The target is a CBM6 domain-containing protein from Streptosporangiales, possibly just one domain of it.

Target sequence: MGAVPVVGEATAAPEGYVFAYQGSPTWVLVTMTAARRPDAYEVDLTTRDGRKVKLGNMTVQDGRGTWGATIPVAVHDILVLRFHTPGRDLLARFS

Starting binder: DLKALVKELKRELRKIARKGKIDKDEEKNLSKLFRRLFEELAKEYKKLGGDEAAFNKFIQTVFDDIFDEFMFVMFFLFAARRQ

Predicted starting complex, target first:
Amino acid sequence: MGAVPVVGEATAAPEGYVFAYQGSPTWVLVTMTAARRPDAYEVDLTTRDGRKVKLGNMTVQDGRGTWGATIPVAVHDILVLRFHTPGRDLLARFS
Amino acid sequence: DLKALVKELKRELRKIARKGKIDKDEEKNLSKLFRRLFEELAKEYKKLGGDEAAFNKFIQTVFDDIFDEFMFVMFFLFAARRQ
């Protein structure tokens, strides 16, 4: 199973999960719970060779968020997804 | 077909959630079901002509039905692995 937990810098408890699907196109699915603030995340992806790719904005409504984006790289090239909010970032690190 | 897949996935997630643990065979079965789901979602993306907004609305519809069970089982999987 290709799920990767989304965690904050200061917490070990997952706030969501990222699934990456290798296909034509390759894409990622993000699920996220219990967002306090803000209701939106600016999402980017860093590849293993250091390239940063903006994926768009994810919203979380009523403590639930499901979001998907296509990506221009193979799943094995993904190093980390970062979810930017005022005050803190969340991240999903791929092995 | 997507409907049947989602029903099967929901049933398996509920069973695991009630049991409070997951064995290796159940993990394998879930992985197969999720792969099939993602394959169907990728087909839907192509049918939508690569319309990202329409695709996101569609995946939200699919996941509304199974969101709580999905998140609960994922929590178990990651809590167990970190122990």

All structures and binding effects below come from computer prediction, and none has been measured at the bench.

## Phe34→Tyr and Phe75→Ile

Binder Phe34 rests against target Met1, and Phe75 makes a backbone hydrogen bond with target Tyr17. Predicted binding after both changes is weaker, so the starting design remains the current lead.

Tyr34 still touches Met1, while Ile75 lies against Tyr17 without the hydrogen bond. Binder Phe55 also loses target Trp27, and binder Met74 stops packing against Tyr17. These losses may explain the drop, but neither change can be singled out.

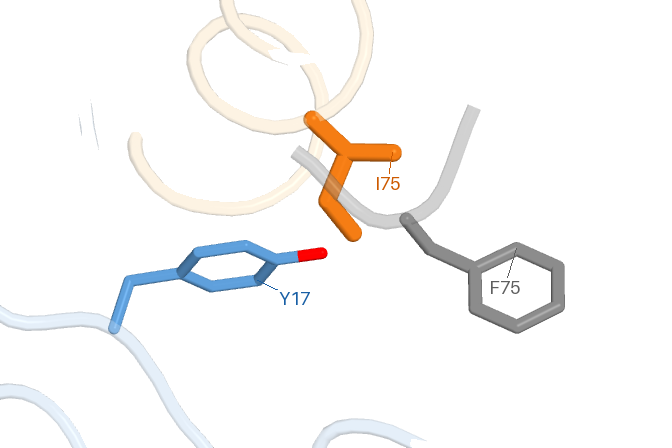
Phe75→Ile beside target Tyr17, with the old side chain gray, the new one orange and target residues blue. These views use one predicted model apiece and draw its polar contacts as dashes; the discussion ignores those that don't recur across predictions.

## Lys46→Asp

Binder Lys46 hydrogen-bonds to the backbone of target Ser24. Were the binder to take Asp here, the model would expect a loss of binding.

Asp46 only grazes Ser24. It is shorter than lysine and cannot normally donate a hydrogen bond, which probably accounts for the loss. Lys46 stays.

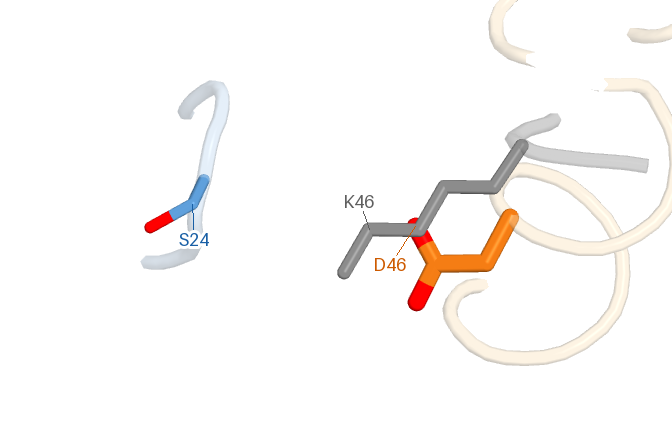
Lys46→Asp next to target Ser24.

## Phe78→His

Binder Phe78, on helix 4, sits against target Pro5 and Tyr17. Compared with the current lead, His is predicted to make a better binder, and it is carried forward.

His78 keeps both partners and adds target Pro14. Nearby, binder Phe75 gains target Glu15, though Met71 loses Tyr17. A smaller, more polar ring may simply fit better among these prolines.

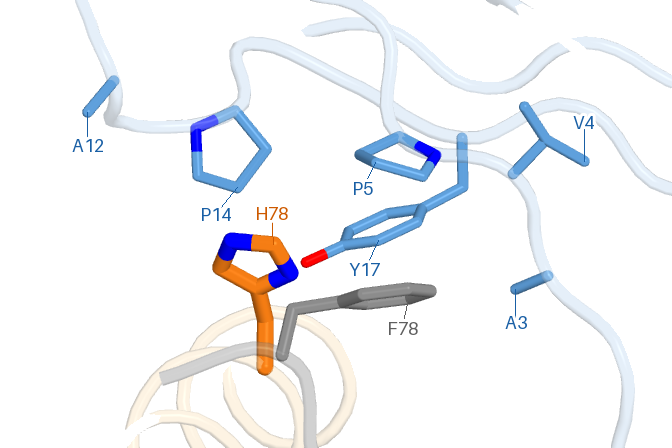
Phe78→His among target Pro5, Pro14 and Tyr17.

## Arg35→Tyr and Phe75→His

Binder Arg35 has no lasting target contact, while Phe75 now touches target Pro14, Glu15, Tyr17 and Thr33. With both changes, predicted binding appears enhanced, and this variant becomes the current lead.

Tyr35 packs against target Tyr21. His75 both touches and hydrogen-bonds to target Tyr17, and binder Met71 regains that residue. An extra aromatic contact and a ring capable of hydrogen bonding are both plausible gains, so the credit cannot be divided.

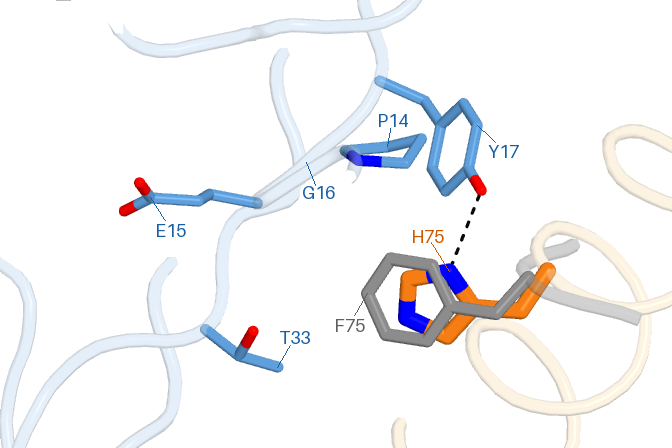
Phe75→His with target Pro14, Glu15, Tyr17 and Thr33.

## Met71→Ala

Binder Met71 spans target Tyr17, Thr31 and Thr33. Predicted binding after the change is greatly reduced, so Met71 stays.

Ala71 hardly reaches Thr33. Binder Phe70 loses target Phe19, and His78 loses target Pro14. Removing the long side chain likely leaves a gap over the target's strands and unsettles helix 4.

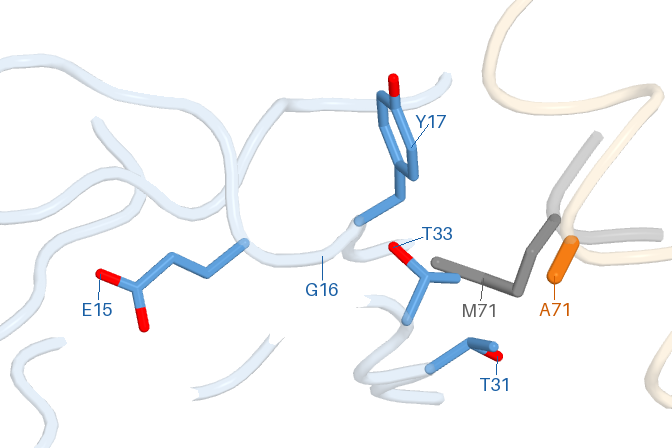
Met71→Ala over target Tyr17, Thr31 and Thr33.

## Glu52→Lys and Phe55→Tyr

Binder Glu52 hydrogen-bonds to target Thr70, and Phe55 leans on target Trp27. Adopting both changes would, by prediction, weaken binding, and the pair is dropped.

Lys52 finds no regular partner, and Tyr55 only brushes Trp27. The charge reversal or a poorly accommodated hydroxyl could each be responsible.

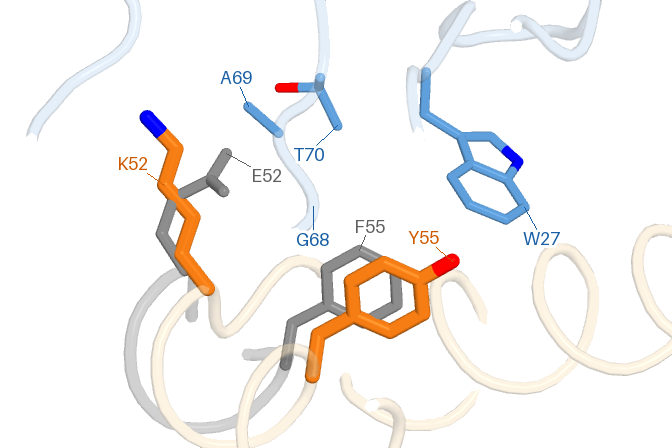
Glu52→Lys and Phe55→Tyr near target Trp27 and Thr70.

## Leu41→Val and Glu52→Met

Binder Leu41 touches target Trp27, and Glu52 has its hydrogen bond to target Thr70. Against the current lead, this pair is predicted to leave binding about the same, and it is not kept.

Val41 still reaches Trp27, Met52 settles against target Ala69, and binder Phe38 gains a backbone hydrogen bond with Trp27. The Thr70 bond looks dispensable, at least when other contacts can compensate.

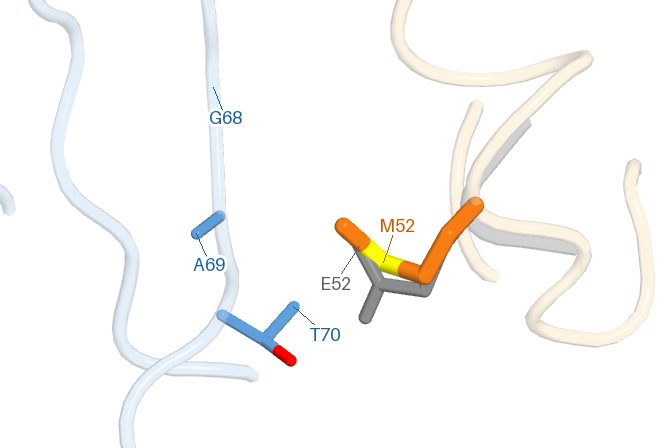
Glu52→Met beside target Gly68, Ala69 and Thr70.

## Glu39→Tyr

Binder Glu39 lies against target Tyr21. With Tyr in its place, modelled binding appears unaffected, so the current lead stands.

Tyr39 makes only glancing contact with Tyr21, while binder Ile59 picks up target Trp67. Putting one aromatic near another evidently does not guarantee useful packing.

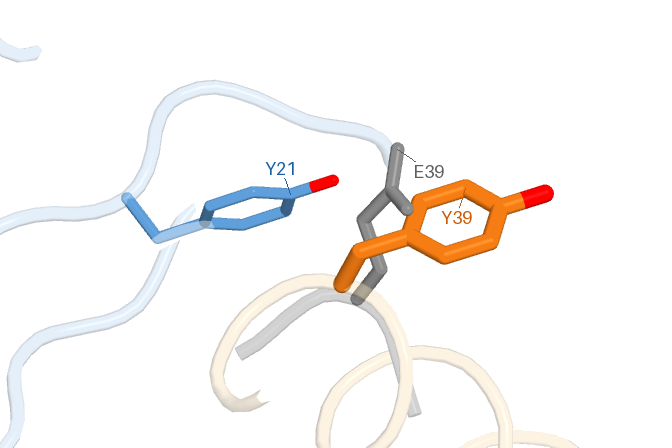
Glu39→Tyr next to target Tyr21.

## Tyr45→Glu and Glu52→Tyr

Binder Tyr45 covers target Pro25 and Thr70, and Glu52 hydrogen-bonds to that same threonine. Computed binding after these changes is reduced, and both are discarded.

Tyr52 packs against target Trp67 and hydrogen-bonds to it and to the backbone of target Asn57. However, Glu45 loses Pro25, binder Lys46 loses its bond to target Ser24, and binder Glu39 loses target Tyr21. Helix 2 may give up more than Tyr52 gains.

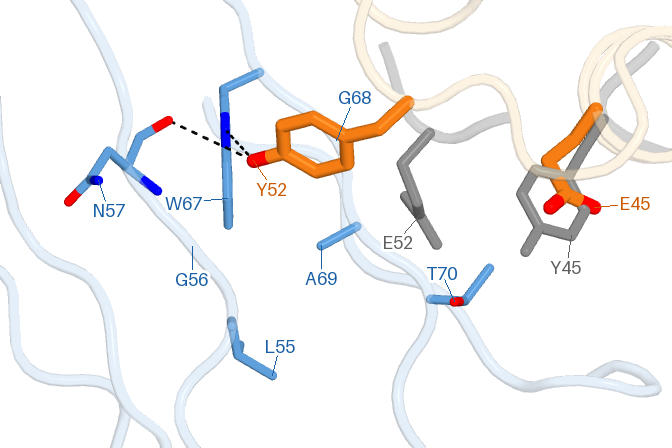
Glu52→Tyr and Tyr45→Glu with target Asn57, Trp67 and Thr70.

## Asp68→Glu

Binder Asp68 forms a salt bridge with target Arg64. Were the binder to take Glu, the expected result would be essentially no change in binding, so Asp68 stays.

Glu68 keeps the bridge and adds some packing against Arg64. The flexible arginine can probably accommodate either length of acid.

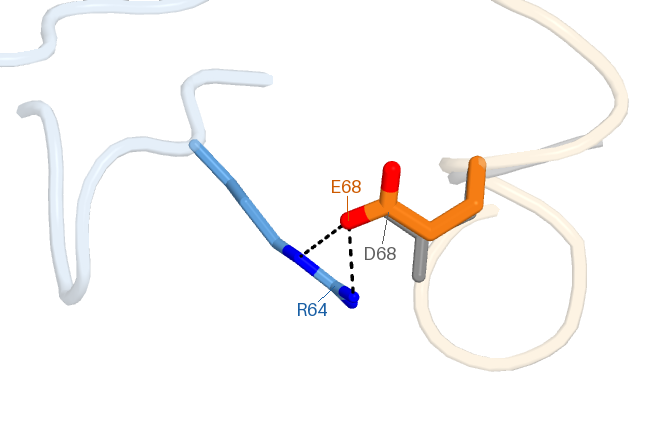
Asp68→Glu facing target Arg64.

## Tyr45→Phe and Glu52→Phe

Again, binder Tyr45 starts on target Pro25 and Thr70, with Glu52 bonded to Thr70. Relative to the current lead, the two phenylalanines are predicted to make a poorer binder and are not kept.

Phe45 retains both partners, and Phe52 lies across target Gly68, Ala69 and Thr70. These contacts do not explain the decline well. The missing hydroxyl at 45 or the bulky ring at 52 might be the cost.

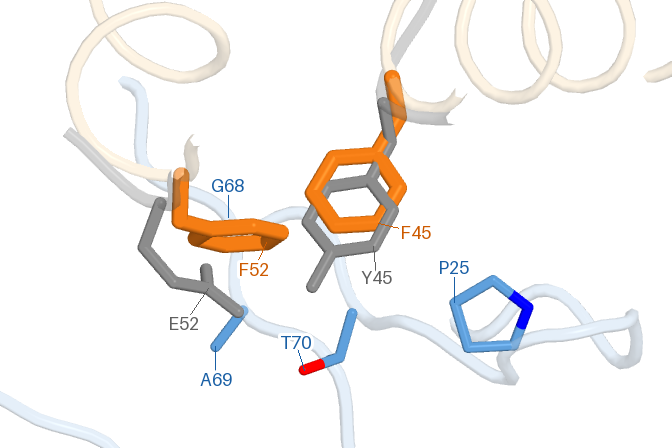
Glu52→Phe and Tyr45→Phe near target Pro25, Gly68, Ala69 and Thr70.

## Phe38→Trp

Binder Phe38 sits in a hydrophobic patch made of target Phe19, Tyr21, Trp27 and Leu29. In the presence of Trp, predicted binding appears about level, and the current lead is retained.

Trp38 touches the same residues. The patch seems to have room for a larger ring without rewarding it.

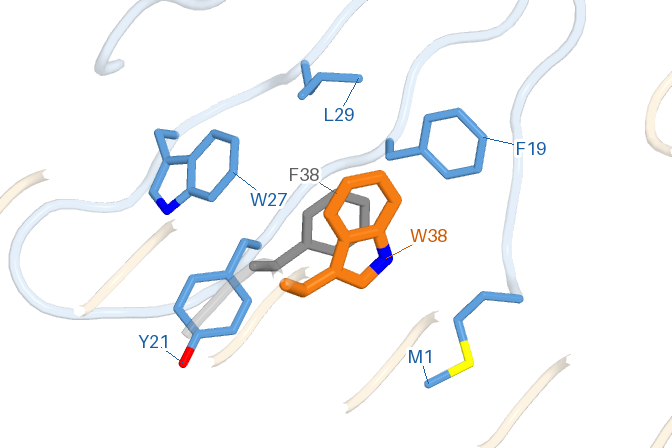
Phe38→Trp against target Phe19, Tyr21, Trp27 and Leu29.

## Phe63→Leu and His75→Tyr

Binder Phe63 covers target Leu29, Thr31 and Thr66, while His75 touches and hydrogen-bonds to target Tyr17. Predicted binding after both changes falls sharply, and neither is kept.

The model can no longer place the binder reliably, so new contacts cannot be read. Leu may underfill its site or Tyr may crowd its own, and this variant cannot distinguish the two.

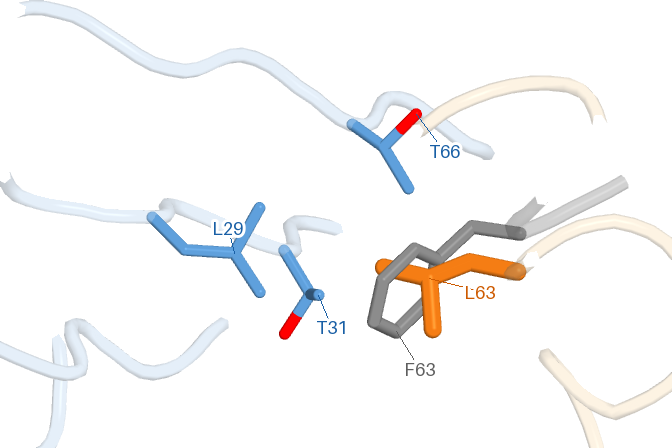
Phe63→Leu with target Leu29, Thr31 and Thr66.

## Asp1→Met and Asp51→Ser

Binder Asp1 and Asp51 lie in loop regions, and neither consistently touches the target. Making both changes would bring a predicted loss of binding, so the aspartates stay.

The new residues also remain clear of the target, and binder Glu39 loses target Tyr21. Contacts explain little here. Aspartates often stabilize the starts of helices, so an effect on the binder's own fold is possible.

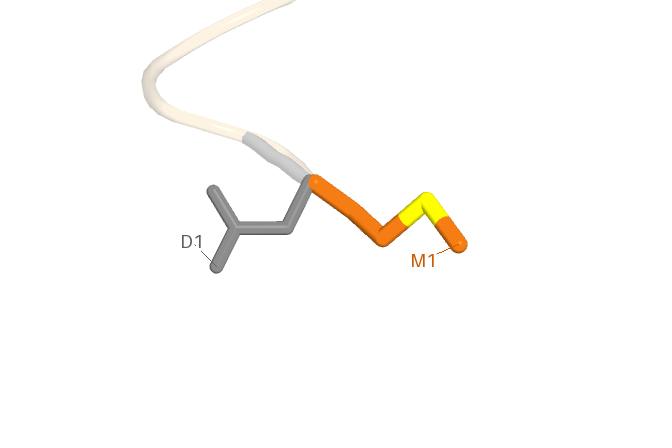
Asp1→Met, with no target residue near enough to show.

## Phe63→His

This time Phe63, the binder's contact with target Leu29, Thr31 and Thr66, changes alone. Against the current lead, His is predicted to give a much poorer binder, and Phe63 stays.

Once more, no trustworthy binding arrangement emerges. Together with the Leu variant, this suggests that the site needs a ring that is both large and nonpolar. Histidine, welcome at position 78, likely pays a price for burying its nitrogens here.

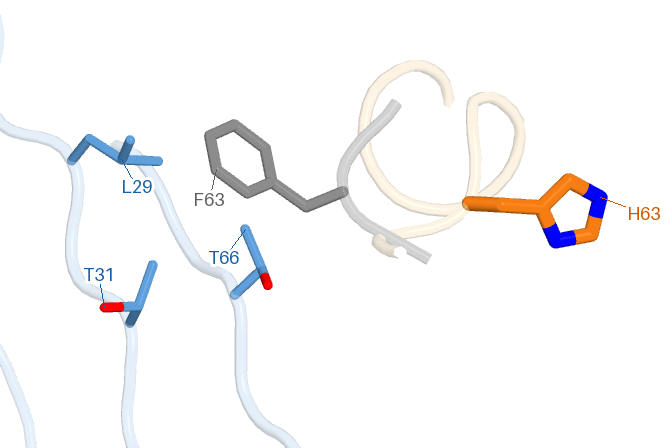
Phe63→His laid onto the earlier design's pose, with target Leu29, Thr31 and Thr66.

## Phe55→Leu and Phe67→Met

Binder Phe55 contacts target Trp27, and Phe67 contacts target Thr33 and Arg64. With both changes, modelled binding appears greatly diminished, and the pair is dropped.

Met67 keeps its partners and adds target Thr31 and Gly65, but Leu55 loses hold of the target, and binder Gln60 loses target Thr66. Both replacements of Phe55 weaken the Trp27 contact, making that a reasonable suspect, though neither is tested alone.

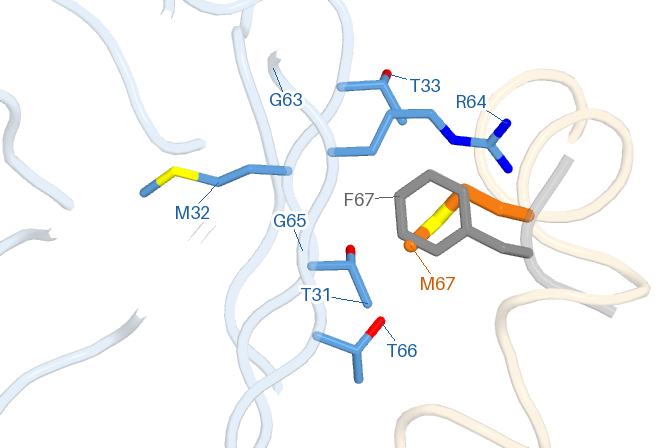
Phe67→Met with target Thr31, Thr33, Arg64 and Gly65.

## Phe38→Met and Ile66→Met

Binder Phe38 occupies the patch of target Phe19, Tyr21, Trp27 and Leu29, while Ile66, in a loop, has no stable target contact. Predicted binding after both changes is greatly improved, and this variant becomes the current lead.

Met38 keeps the aromatic partners, gives up Leu29 and makes a backbone hydrogen bond with Trp27. Binder Phe34 now reaches Phe19 and Leu29, and Ser31 meets target Met1, although Glu52 loses its bond to target Thr70. A flexible methionine may let helix 2 seat better. Met66 stays off the target but could help the binder's fold, so the gain belongs to the pair.

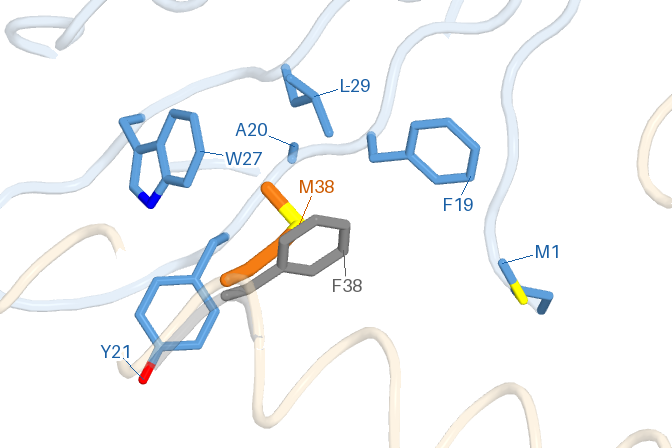
Phe38→Met among target Phe19, Tyr21, Trp27 and Leu29.

## Ser31→Tyr and Gln60→Ala

Binder Ser31 touches target Met1, and Gln60 only skims target Thr66. Were the binder to take both changes, predicted binding would be about the same, so they are not kept.

Tyr31 moves to target Gly2, and Ala60 still skims Thr66. Binder Met38 and Ile59 gain target Leu29, while binder Leu30, Phe34 and Met74 lose Met1. The gains and losses plausibly cancel.

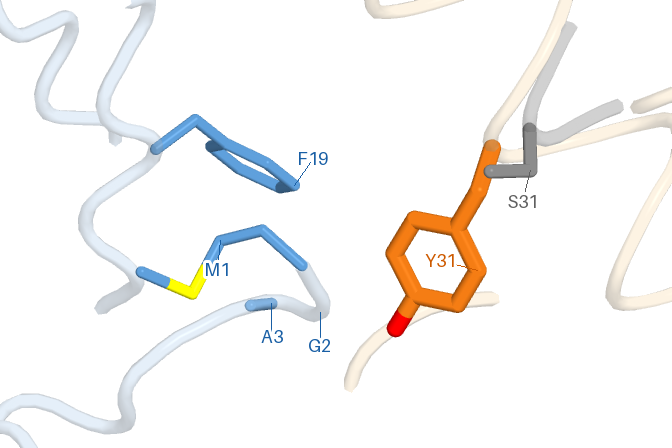
Ser31→Tyr near target Met1, Gly2, Ala3 and Phe19.

## The final design and what the target wants

The best design carries Arg35→Tyr, Phe38→Met, Ile66→Met, Phe75→His and Phe78→His. It is predicted to bind far better than the starting binder, with a confidently modelled interface.

Final sequence: DLKALVKELKRELRKIARKGKIDKDEEKNLSKLFYRLMEELAKEYKKLGGDEAAFNKFIQTVFDDMFDEFMFVMHFLHAARRQ

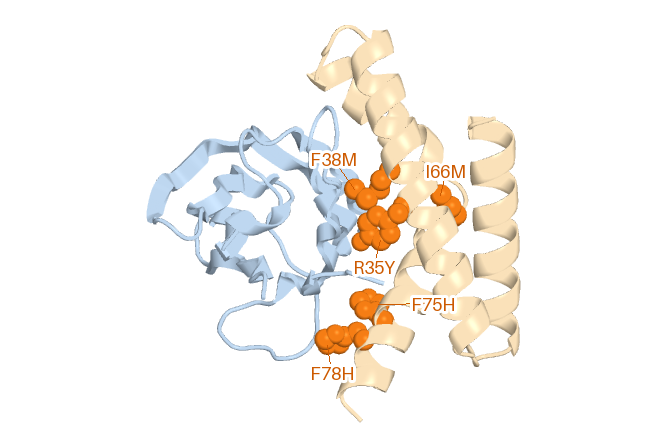
The final complex, with the target pale blue, the binder pale orange and side chains that differ from the start as orange spheres.

The predictions favor broad nonpolar coverage of the target's strands. The clearest requirements are binder Phe63 over target Leu29 and Thr66, and a long hydrophobic residue like Met71 over target Tyr17, Thr31 and Thr33. Around target Phe19, Tyr21 and Trp27, the favored binder set is Phe34, Tyr35, Met38 and Phe55, with Met66 away from the interface. Most of that evidence comes from paired changes, as does the case for keeping Phe67 and Tyr45.

Toward the edges, the predictions favor binder His75 and His78 by target Pro14 and Tyr17, a long hydrogen-bond donor at 46 for the backbone of target Ser24, and either acid at 68 opposite target Arg64. Binder positions 31, 39, 41 and 60 look more forgiving.

They argue against a polar or smaller residue at 63, truncation at 71, an acid at 46 and, less certainly, replacing Phe55 or the aspartates at 1 and 51. Extra aromatic bulk at 38, 39 or 52 brings no predicted gain in the variants tried.